A helical minibinder against a Cytophagales tetratricopeptide repeat protein

The surface covered by this binder lay at the C-terminal end of a tetratricopeptide repeat protein from Cytophagales. It comprised one face of the last helix and a loop residue at either end, running from a pair of lysines, through polar side chains, to an exposed leucine and phenylalanine. The binder was a helical protein of 89 residues. All the complexes described here were modeled, and the binding outcomes are predictions drawn from those models rather than measurements.

Target sequence: MNQDRINQLKKFIEEDPNDPFPKYALALEHLKDNKTISRQLFEELLEKHPDYLGTYYHAAALFAELDEFDIAEDIYKRGIDQAKNQKDAHSLKELQSAYLNFQFEN

Starting binder: SEEEEEEEEEQILFYEYVLMVLDKVQKAVPKAGGSIASKRKIIKVLRILIKQIEKETDEIPLSEEIREKIEEILDILREILAELEAEAA

Co-folded model of the target and the binder:
């Protein structure tokens, strides 16, 4: 866990709370050591920043790791729809591949 | 036109998705080995995927060439499904 980076990200969030990127980066910093914090940050990102495509892959993977399969499936589907709406072919392919893997593994 | 470019991109992205489905299925089947439970899981997922591809094939404006390629892949998926169903019966 990188406490200096965490503190810097928290400061960026205070300076611009409408920017999803520092919240997203903070959720990633906590993924290994504090899944409760990561879950809460991803839930906030999904609610307040549904157009931020970076969230969907990692949030769905976390919920699947936590055995929250119905939630993970919903997040994958929402991310795929959002990537289509934004015409982001790279995100679409990444999410489609991850969702297929999820379906065959779970 | 922008509409024509978007339709061409949509059908290409859909075709690439269908190829991805085939690739994932072809990798999943050998990993099941002789496990009936694993085969039944693949059967469940594959039925869903085939139904979704069939629906989108009817909804997305597809050139004749791309439609034919997708139908060829669907035939392969249907054959894999039928073989798994016979093995898991």
């Amino acid at each position: 866990m990188n406490q200096d980076r965490i503190n810097q990200l928290k400061k960026f969030i205070e300076e611009d709370p409408n920017d999803p990127f520092p919240k997203y980066a903070l959720a990633l910093e906590h993924l290994k050591d504090n899944k409760t914090i990561s879950r809460q940050l991803f839930e906030e990102l999904l609610e307040k920043h549904p157009d931020y495509l970076g969230t969907y892959y990692h949030a769905a993977a976390l919920f699947a790791e936590l055995d929250e399969f119905d939630i993970a499936e919903d997040i994958y589907k929402r991310g795929i729809d959002q990537a289509k709406n934004q015409k982001d072919a790279h995100s679409l392919k990444e999410l489609q591949s991850a969702y297929l893997n999820f379906q065959f593994e779970n | 036109s922008e509409e024509e470019e978007e339709e061409e991109e949509e059908q290409i992205l859909f075709y690439e998705y269908v190829l991805m489905v085939l690739d994932k299925v072809q990798k999943a089947v050998p990993k099941a080995g002789g496990s009936i439970a694993s085969k039944r899981k693949i059967i469940k997922v594959l039925r869903i995927l085939i139904k979704q591809i069939e629906k989108e094939t009817d909804e997305i404006p597809l050139s004749e060439e791309i439609r034919e390629k997708i139908e060829e892949i669907l035939d392969i998926l249907r054959e894999i499904l039928a073989e798994l169903e016979a093995e898991a019966a």

On the binder's first helix, Glu6 rested against target Lys87, Glu16 formed a salt bridge with Lys93, and Tyr17, Met20 and Val21 gathered around target Leu100. Binder Lys24 hydrogen-bonded to target Ser97 and Asn101. Target Phe104 was surrounded by Val25 and Ala28 from the first helix and Ile42, Val45 and Leu49 from the second, while binder Lys41 reached the end of the target chain. Each variant was made from the best design so far, the baseline, and compared with it.

In terms of predicted binding, A37P left the binder on par with the baseline. Neither alanine nor proline at this second-helix position made a lasting contact with the target. Binder Met20 lost its contact with target Lys93 at no evident cost, and the mutation was not kept.

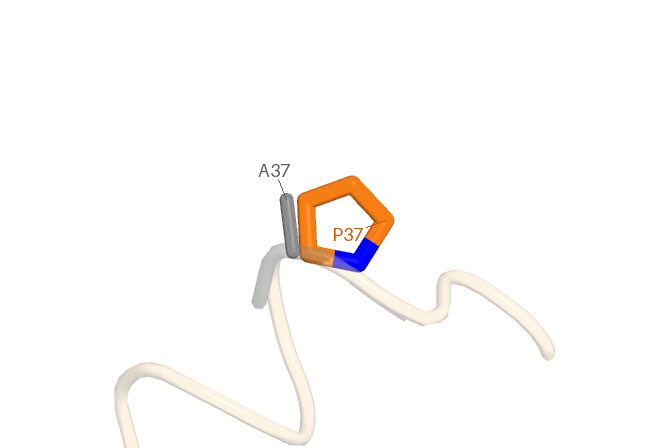
A37P, with the old side chain in gray and the new in orange; target residues, blue in the close-ups, are too distant to appear here. Here and below, any dashes link polar atoms that lie close in one sampled model; the description keeps to bonds found in a majority of the models.

One would expect the E16I variant to bind far more weakly than the baseline. Glutamate had paired with the positive charge of target Lys93, which isoleucine cannot do. The variant could not be placed reliably on the target, suggesting that the salt bridge helped to position the first helix.

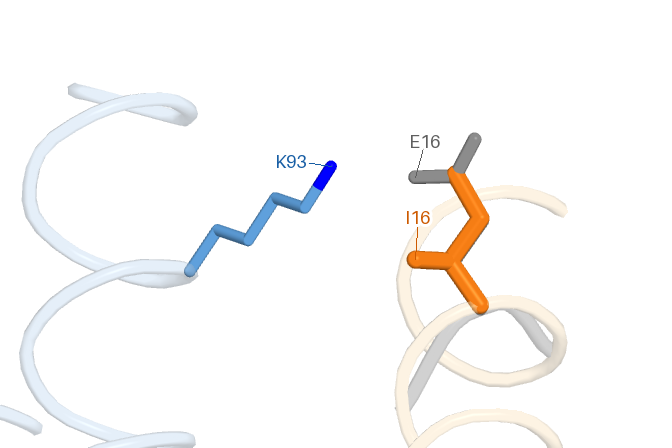
E16I beside target Lys93.

For V25L, the predicted call was no difference. Leucine lay against target Phe104 as valine had, so the site apparently accepted a slightly longer aliphatic side chain without gaining from it. Val25 stayed.

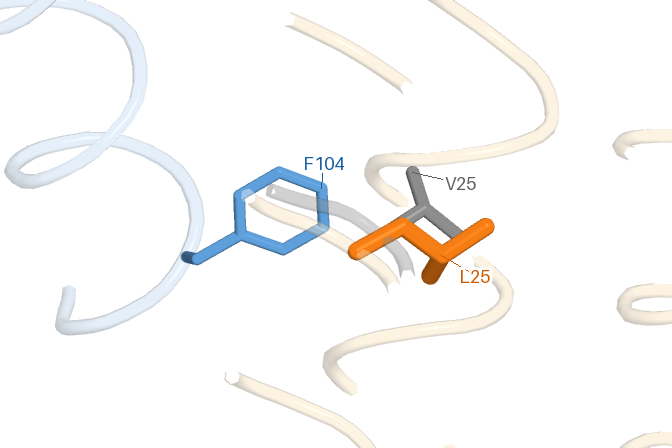
V25L beside target Phe104.

Put simply, Y17N was predicted to make the binder stick far less tightly. The tyrosine had lain across target Gln96 and Leu100, and with asparagine the model found no dependable binding arrangement. A short polar amide was probably a poor substitute for the broad surface of the ring.

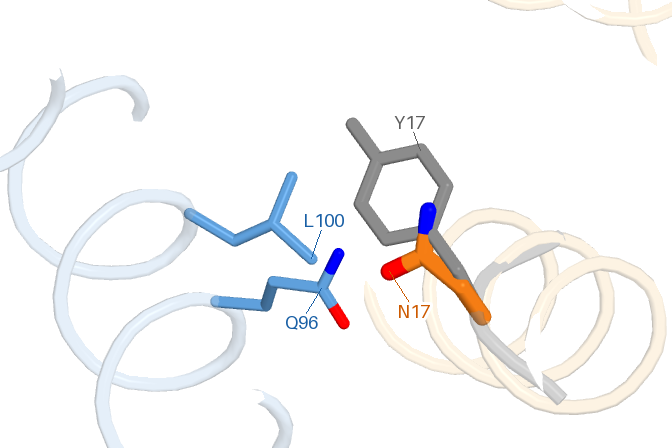
Y17N with target Gln96 and Leu100.

As far as modeled binding went, V45I made the binder inferior to the baseline. Isoleucine kept valine's contacts with target Gln103 and Phe104, but nearby binder Ile42 came away from Phe104. The extra carbon may have crowded the second helix where it met the ring.

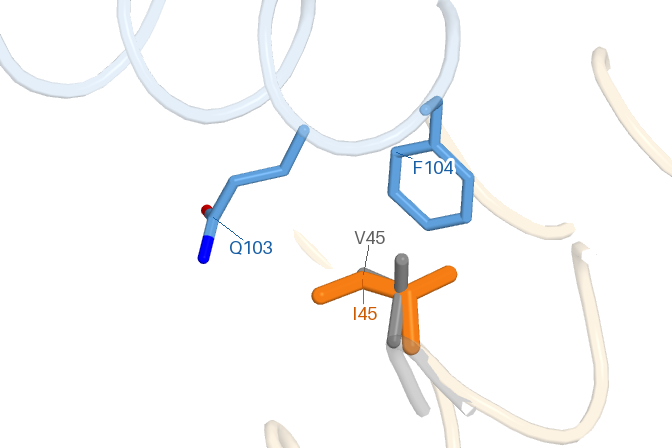
V45I with target Gln103 and Phe104.

Compared with the baseline, the A28V variant was expected to bind more tightly. Both residues touched target Phe104, and valine's two additional carbons plausibly filled the space beside the ring more completely. The gain came even though binder Lys24 gave up its hydrogen bond to target Ser97 and its packing against Ser97 and Leu100. A28V was carried forward as the new baseline.

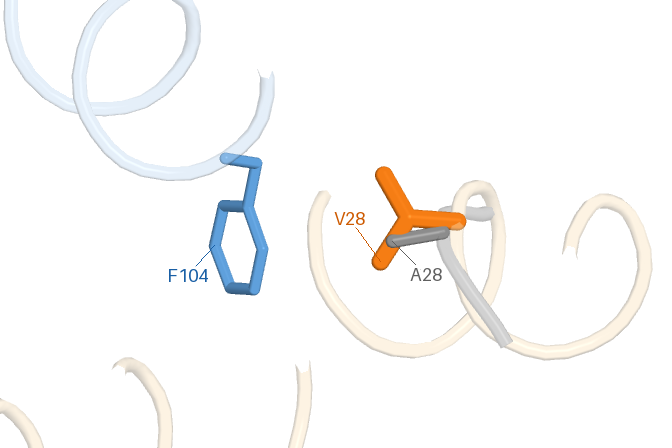
A28V beside target Phe104.

The computed call on Y17D was far worse. Aspartate still met target Gln96 but did not reach Leu100 as tyrosine had, and a renewed contact between binder Lys24 and that leucine did not compensate. The likely costs were the missing ring and a charge placed next to a hydrophobic patch.

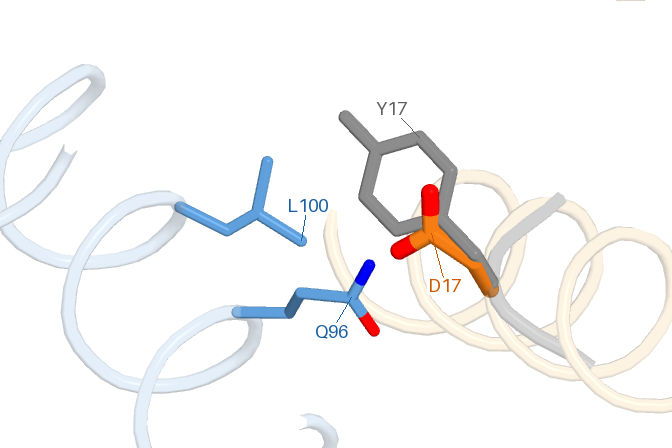
Y17D with target Gln96 and Leu100.

In plain terms, M20Q loosened the binder's predicted hold. Methionine had spanned target Lys93, Gln96, Ser97 and Leu100, whereas glutamine only grazed them, although binder Leu13 picked up target Ala89. Since the two side chains are similar in length, the loss suggested a need for nonpolar character in the middle of the interface.

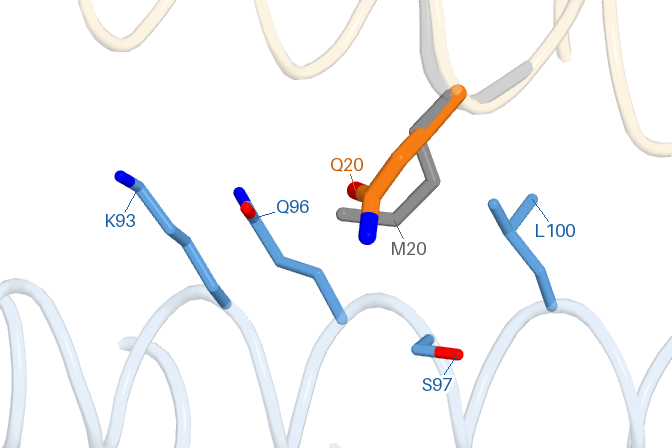
M20Q among target Lys93, Gln96, Ser97 and Leu100.

In terms of binding the target, M20L was computed to be inferior to the baseline. Leucine preserved the contacts with target Gln96, Ser97 and Leu100 but missed Lys93. Hydrophobicity alone therefore seemed insufficient, and methionine's longer, unbranched chain probably followed the helix surface better.

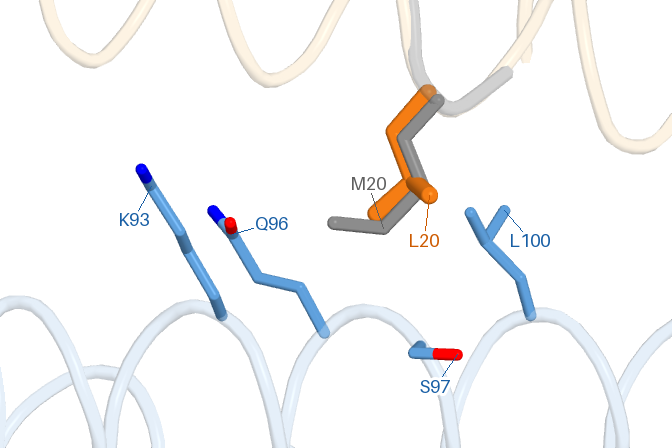
M20L among target Lys93, Gln96, Ser97 and Leu100.

One would expect M20S to bind more weakly than the baseline. Of methionine's broad footprint, serine retained just a glancing touch on target Leu100, presumably because it was too small to bridge the gap. New contacts elsewhere, binder Leu13 against target Ala89 and a salt bridge from binder Glu56 to target Lys84, did not make up the difference. Met20 remained.

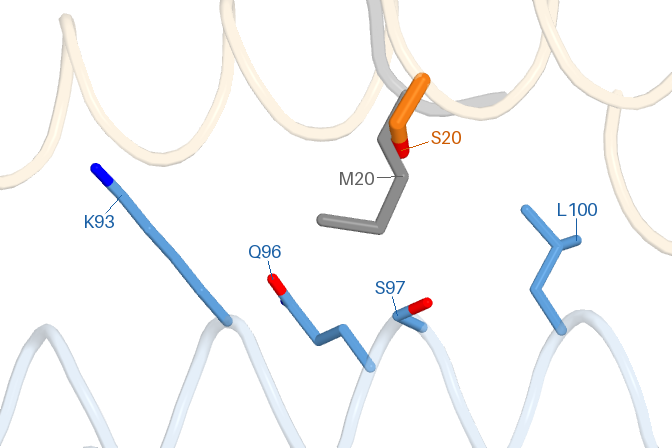
M20S with target Lys93, Gln96, Ser97 and Leu100.

For E16D, the predicted call was better. Aspartate maintained the salt bridge with target Lys93 and also packed against that lysine, which glutamate had not done. Being one methylene shorter, it may have made a snugger pair with less flexibility to lose on binding. E16D joined A28V in the baseline.

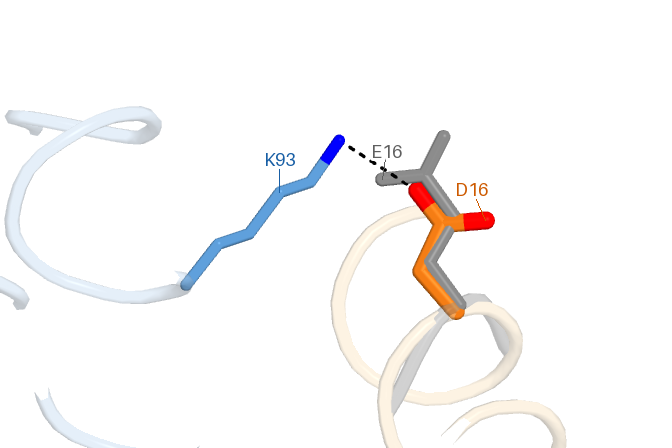
E16D beside target Lys93.

Put simply, D16S made the modeled binder stick far less tightly. Serine formed no salt bridge and hardly reached target Lys93. At the other end of the interface, binder Lys41 lost the hydrogen bond it was by then making to the backbone of target Asn106. Taken with E16I, this pointed to the negative charge as the important feature of position 16, since neither a hydrophobic nor a small polar residue could replace it.

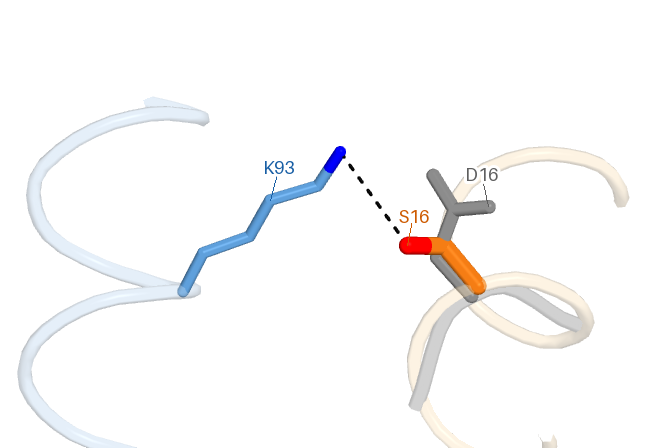
D16S beside target Lys93.

For predicted binding, Y17N, now made alongside Val28 and Asp16, was inferior to the baseline. Here tyrosine's only steady partner was target Gln96, and asparagine kept that contact. However, binder Met20 parted from target Leu100, while binder Leu13 gained target Leu92. The ring may thus have supported its neighbors' packing as well as making its own.

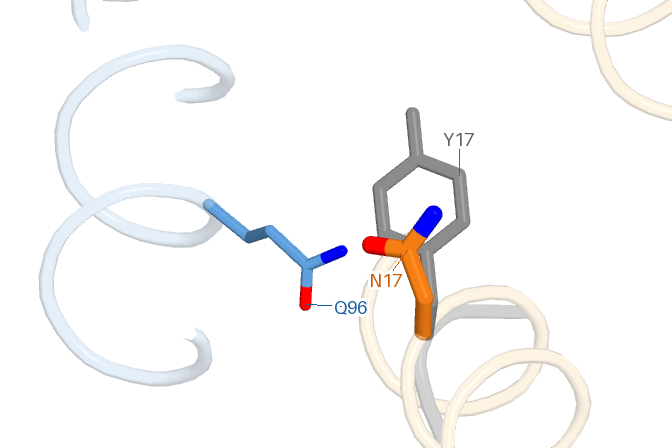
Y17N beside target Gln96.

The L49S variant was expected to bind the target more weakly than the baseline. Leucine had touched both Leu100 and Phe104 of the target, while serine merely brushed Leu100. Binder Lys24 and Val25 also came off Phe104, and binder Lys41 lost its backbone hydrogen bond, although Lys24 regained its hold on target Ser97. Removing this one side chain seemed to loosen the wider cluster around the ring.

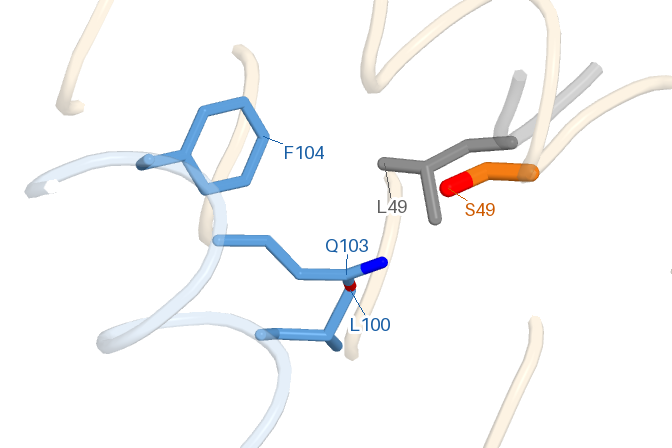
L49S with target Leu100, Gln103 and Phe104.

On V25F, the computed call was far worse. The new ring still contacted target Phe104, but binder Lys41 shifted onto Phe104 and lost both its packing and its hydrogen bond with target Asn106. Binder Lys24 also stopped packing against target Asn101. Given that leucine had been tolerated here earlier, the bulkier, rigid phenylalanine probably exceeded the available room.

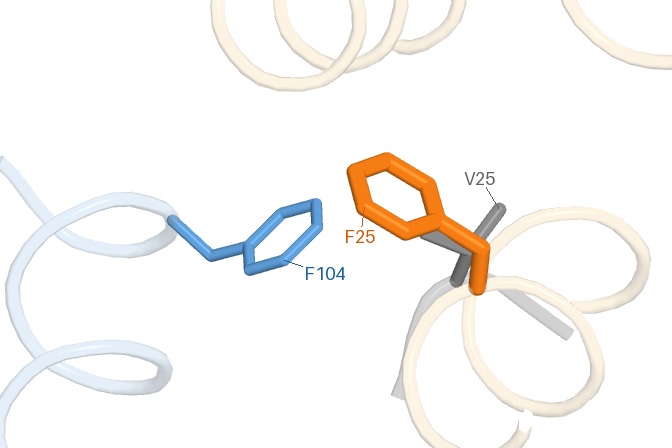
V25F beside target Phe104.

In short, K41R was predicted to leave the binder sticking about as before. Lysine had lain against target Asn106 and hydrogen-bonded to its backbone, whereas arginine only skimmed Phe104. Those contacts at the chain end were apparently dispensable, so their loss was unlikely to be the main reason for the D16S, L49S or V25F results. Lys41 was retained.

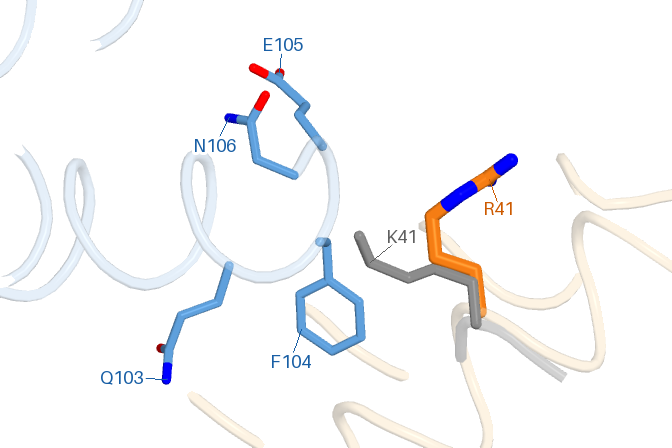
K41R with target Gln103, Phe104, Glu105 and Asn106.

In terms of modeled affinity, K24M was on par with the baseline. Methionine gave up the hydrogen bond to target Asn101, still lay against Asn101 and Phe104, and added Leu100. The nonpolar gain may have offset the polar loss, and the mutation was not adopted.

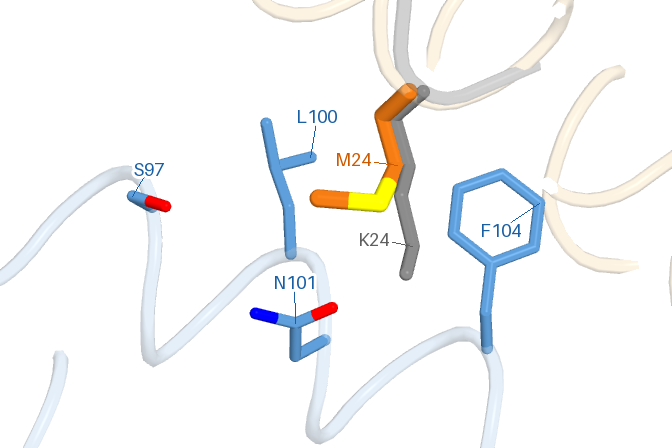
K24M with target Ser97, Leu100, Asn101 and Phe104.

One would expect the I42K variant to bind about as tightly as the baseline. By this stage isoleucine made only marginal contact with target Phe104, and lysine found no consistent partner. There was presumably little to lose at this edge of the interface, and the baseline stood.

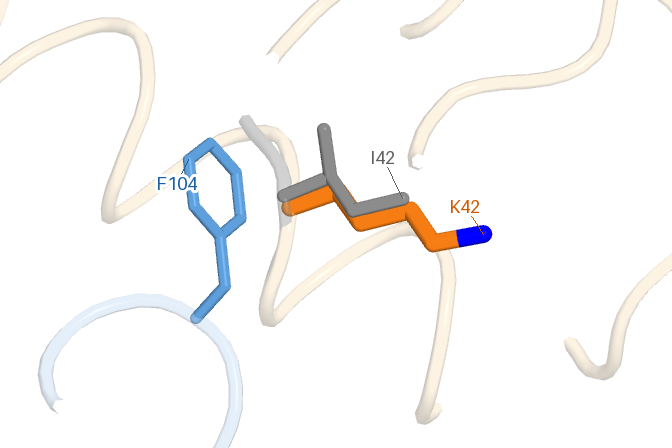
I42K with target Phe104.

For E6W, the predicted call was no difference. Tryptophan leaned on target Lys87 as glutamate had, and binder Leu13 gained a contact with target Ala89. Unlike the acid at position 16, Glu6 had formed no salt bridge with its lysine, which may explain why its charge could be spared. The mutation was not kept.

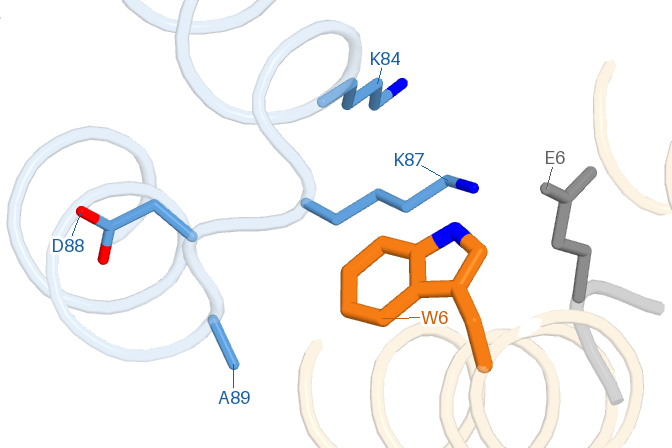
E6W with target Lys84, Lys87, Asp88 and Ala89.

The best design overall carried E16D and A28V. It was predicted to bind far better than the starting design, and its interface was modeled with confidence.

Final binder: SEEEEEEEEEQILFYDYVLMVLDKVQKVVPKAGGSIASKRKIIKVLRILIKQIEKETDEIPLSEEIREKIEEILDILREILAELEAEAA

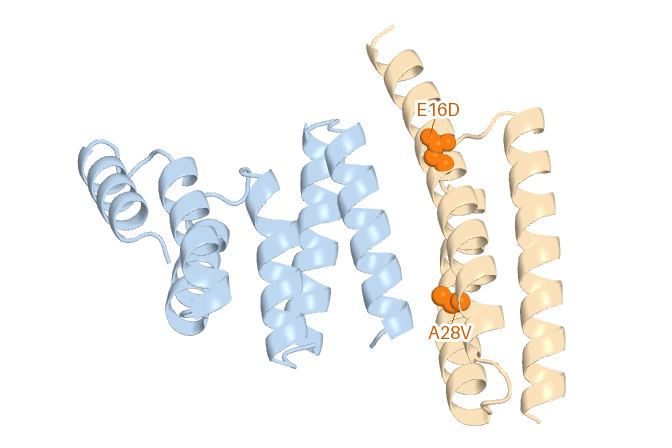
The final complex, with the target in pale blue, the binder in pale orange and the side chains changed by E16D and A28V as orange spheres.

Taken together, the predictions favor a binder that pairs a charge with target Lys93 and wraps nonpolar side chains around target Leu100 and Phe104. Binder position 16 calls for an acid, with aspartate preferred to glutamate. In the middle, they favor tyrosine at 17 against target Gln96, and the long, flexible methionine at 20 reaching from target Lys93 to Leu100. Binder Val21 also touched Leu100 but was never varied. Around target Phe104, they favor closely fitted aliphatic residues: valine over alanine at 28, valine or leucine at 25, valine over isoleucine at 45, and leucine at 49.

The changes to avoid, on these predictions, are a neutral residue at 16, a short polar or acidic one at 17, a polar or branched replacement at 20, a small polar one at 49, an aromatic ring at 25 and extra bulk at 45. Binder positions 6, 24, 37, 41 and 42 each tolerated the one substitution tried, with no clear change in predicted binding.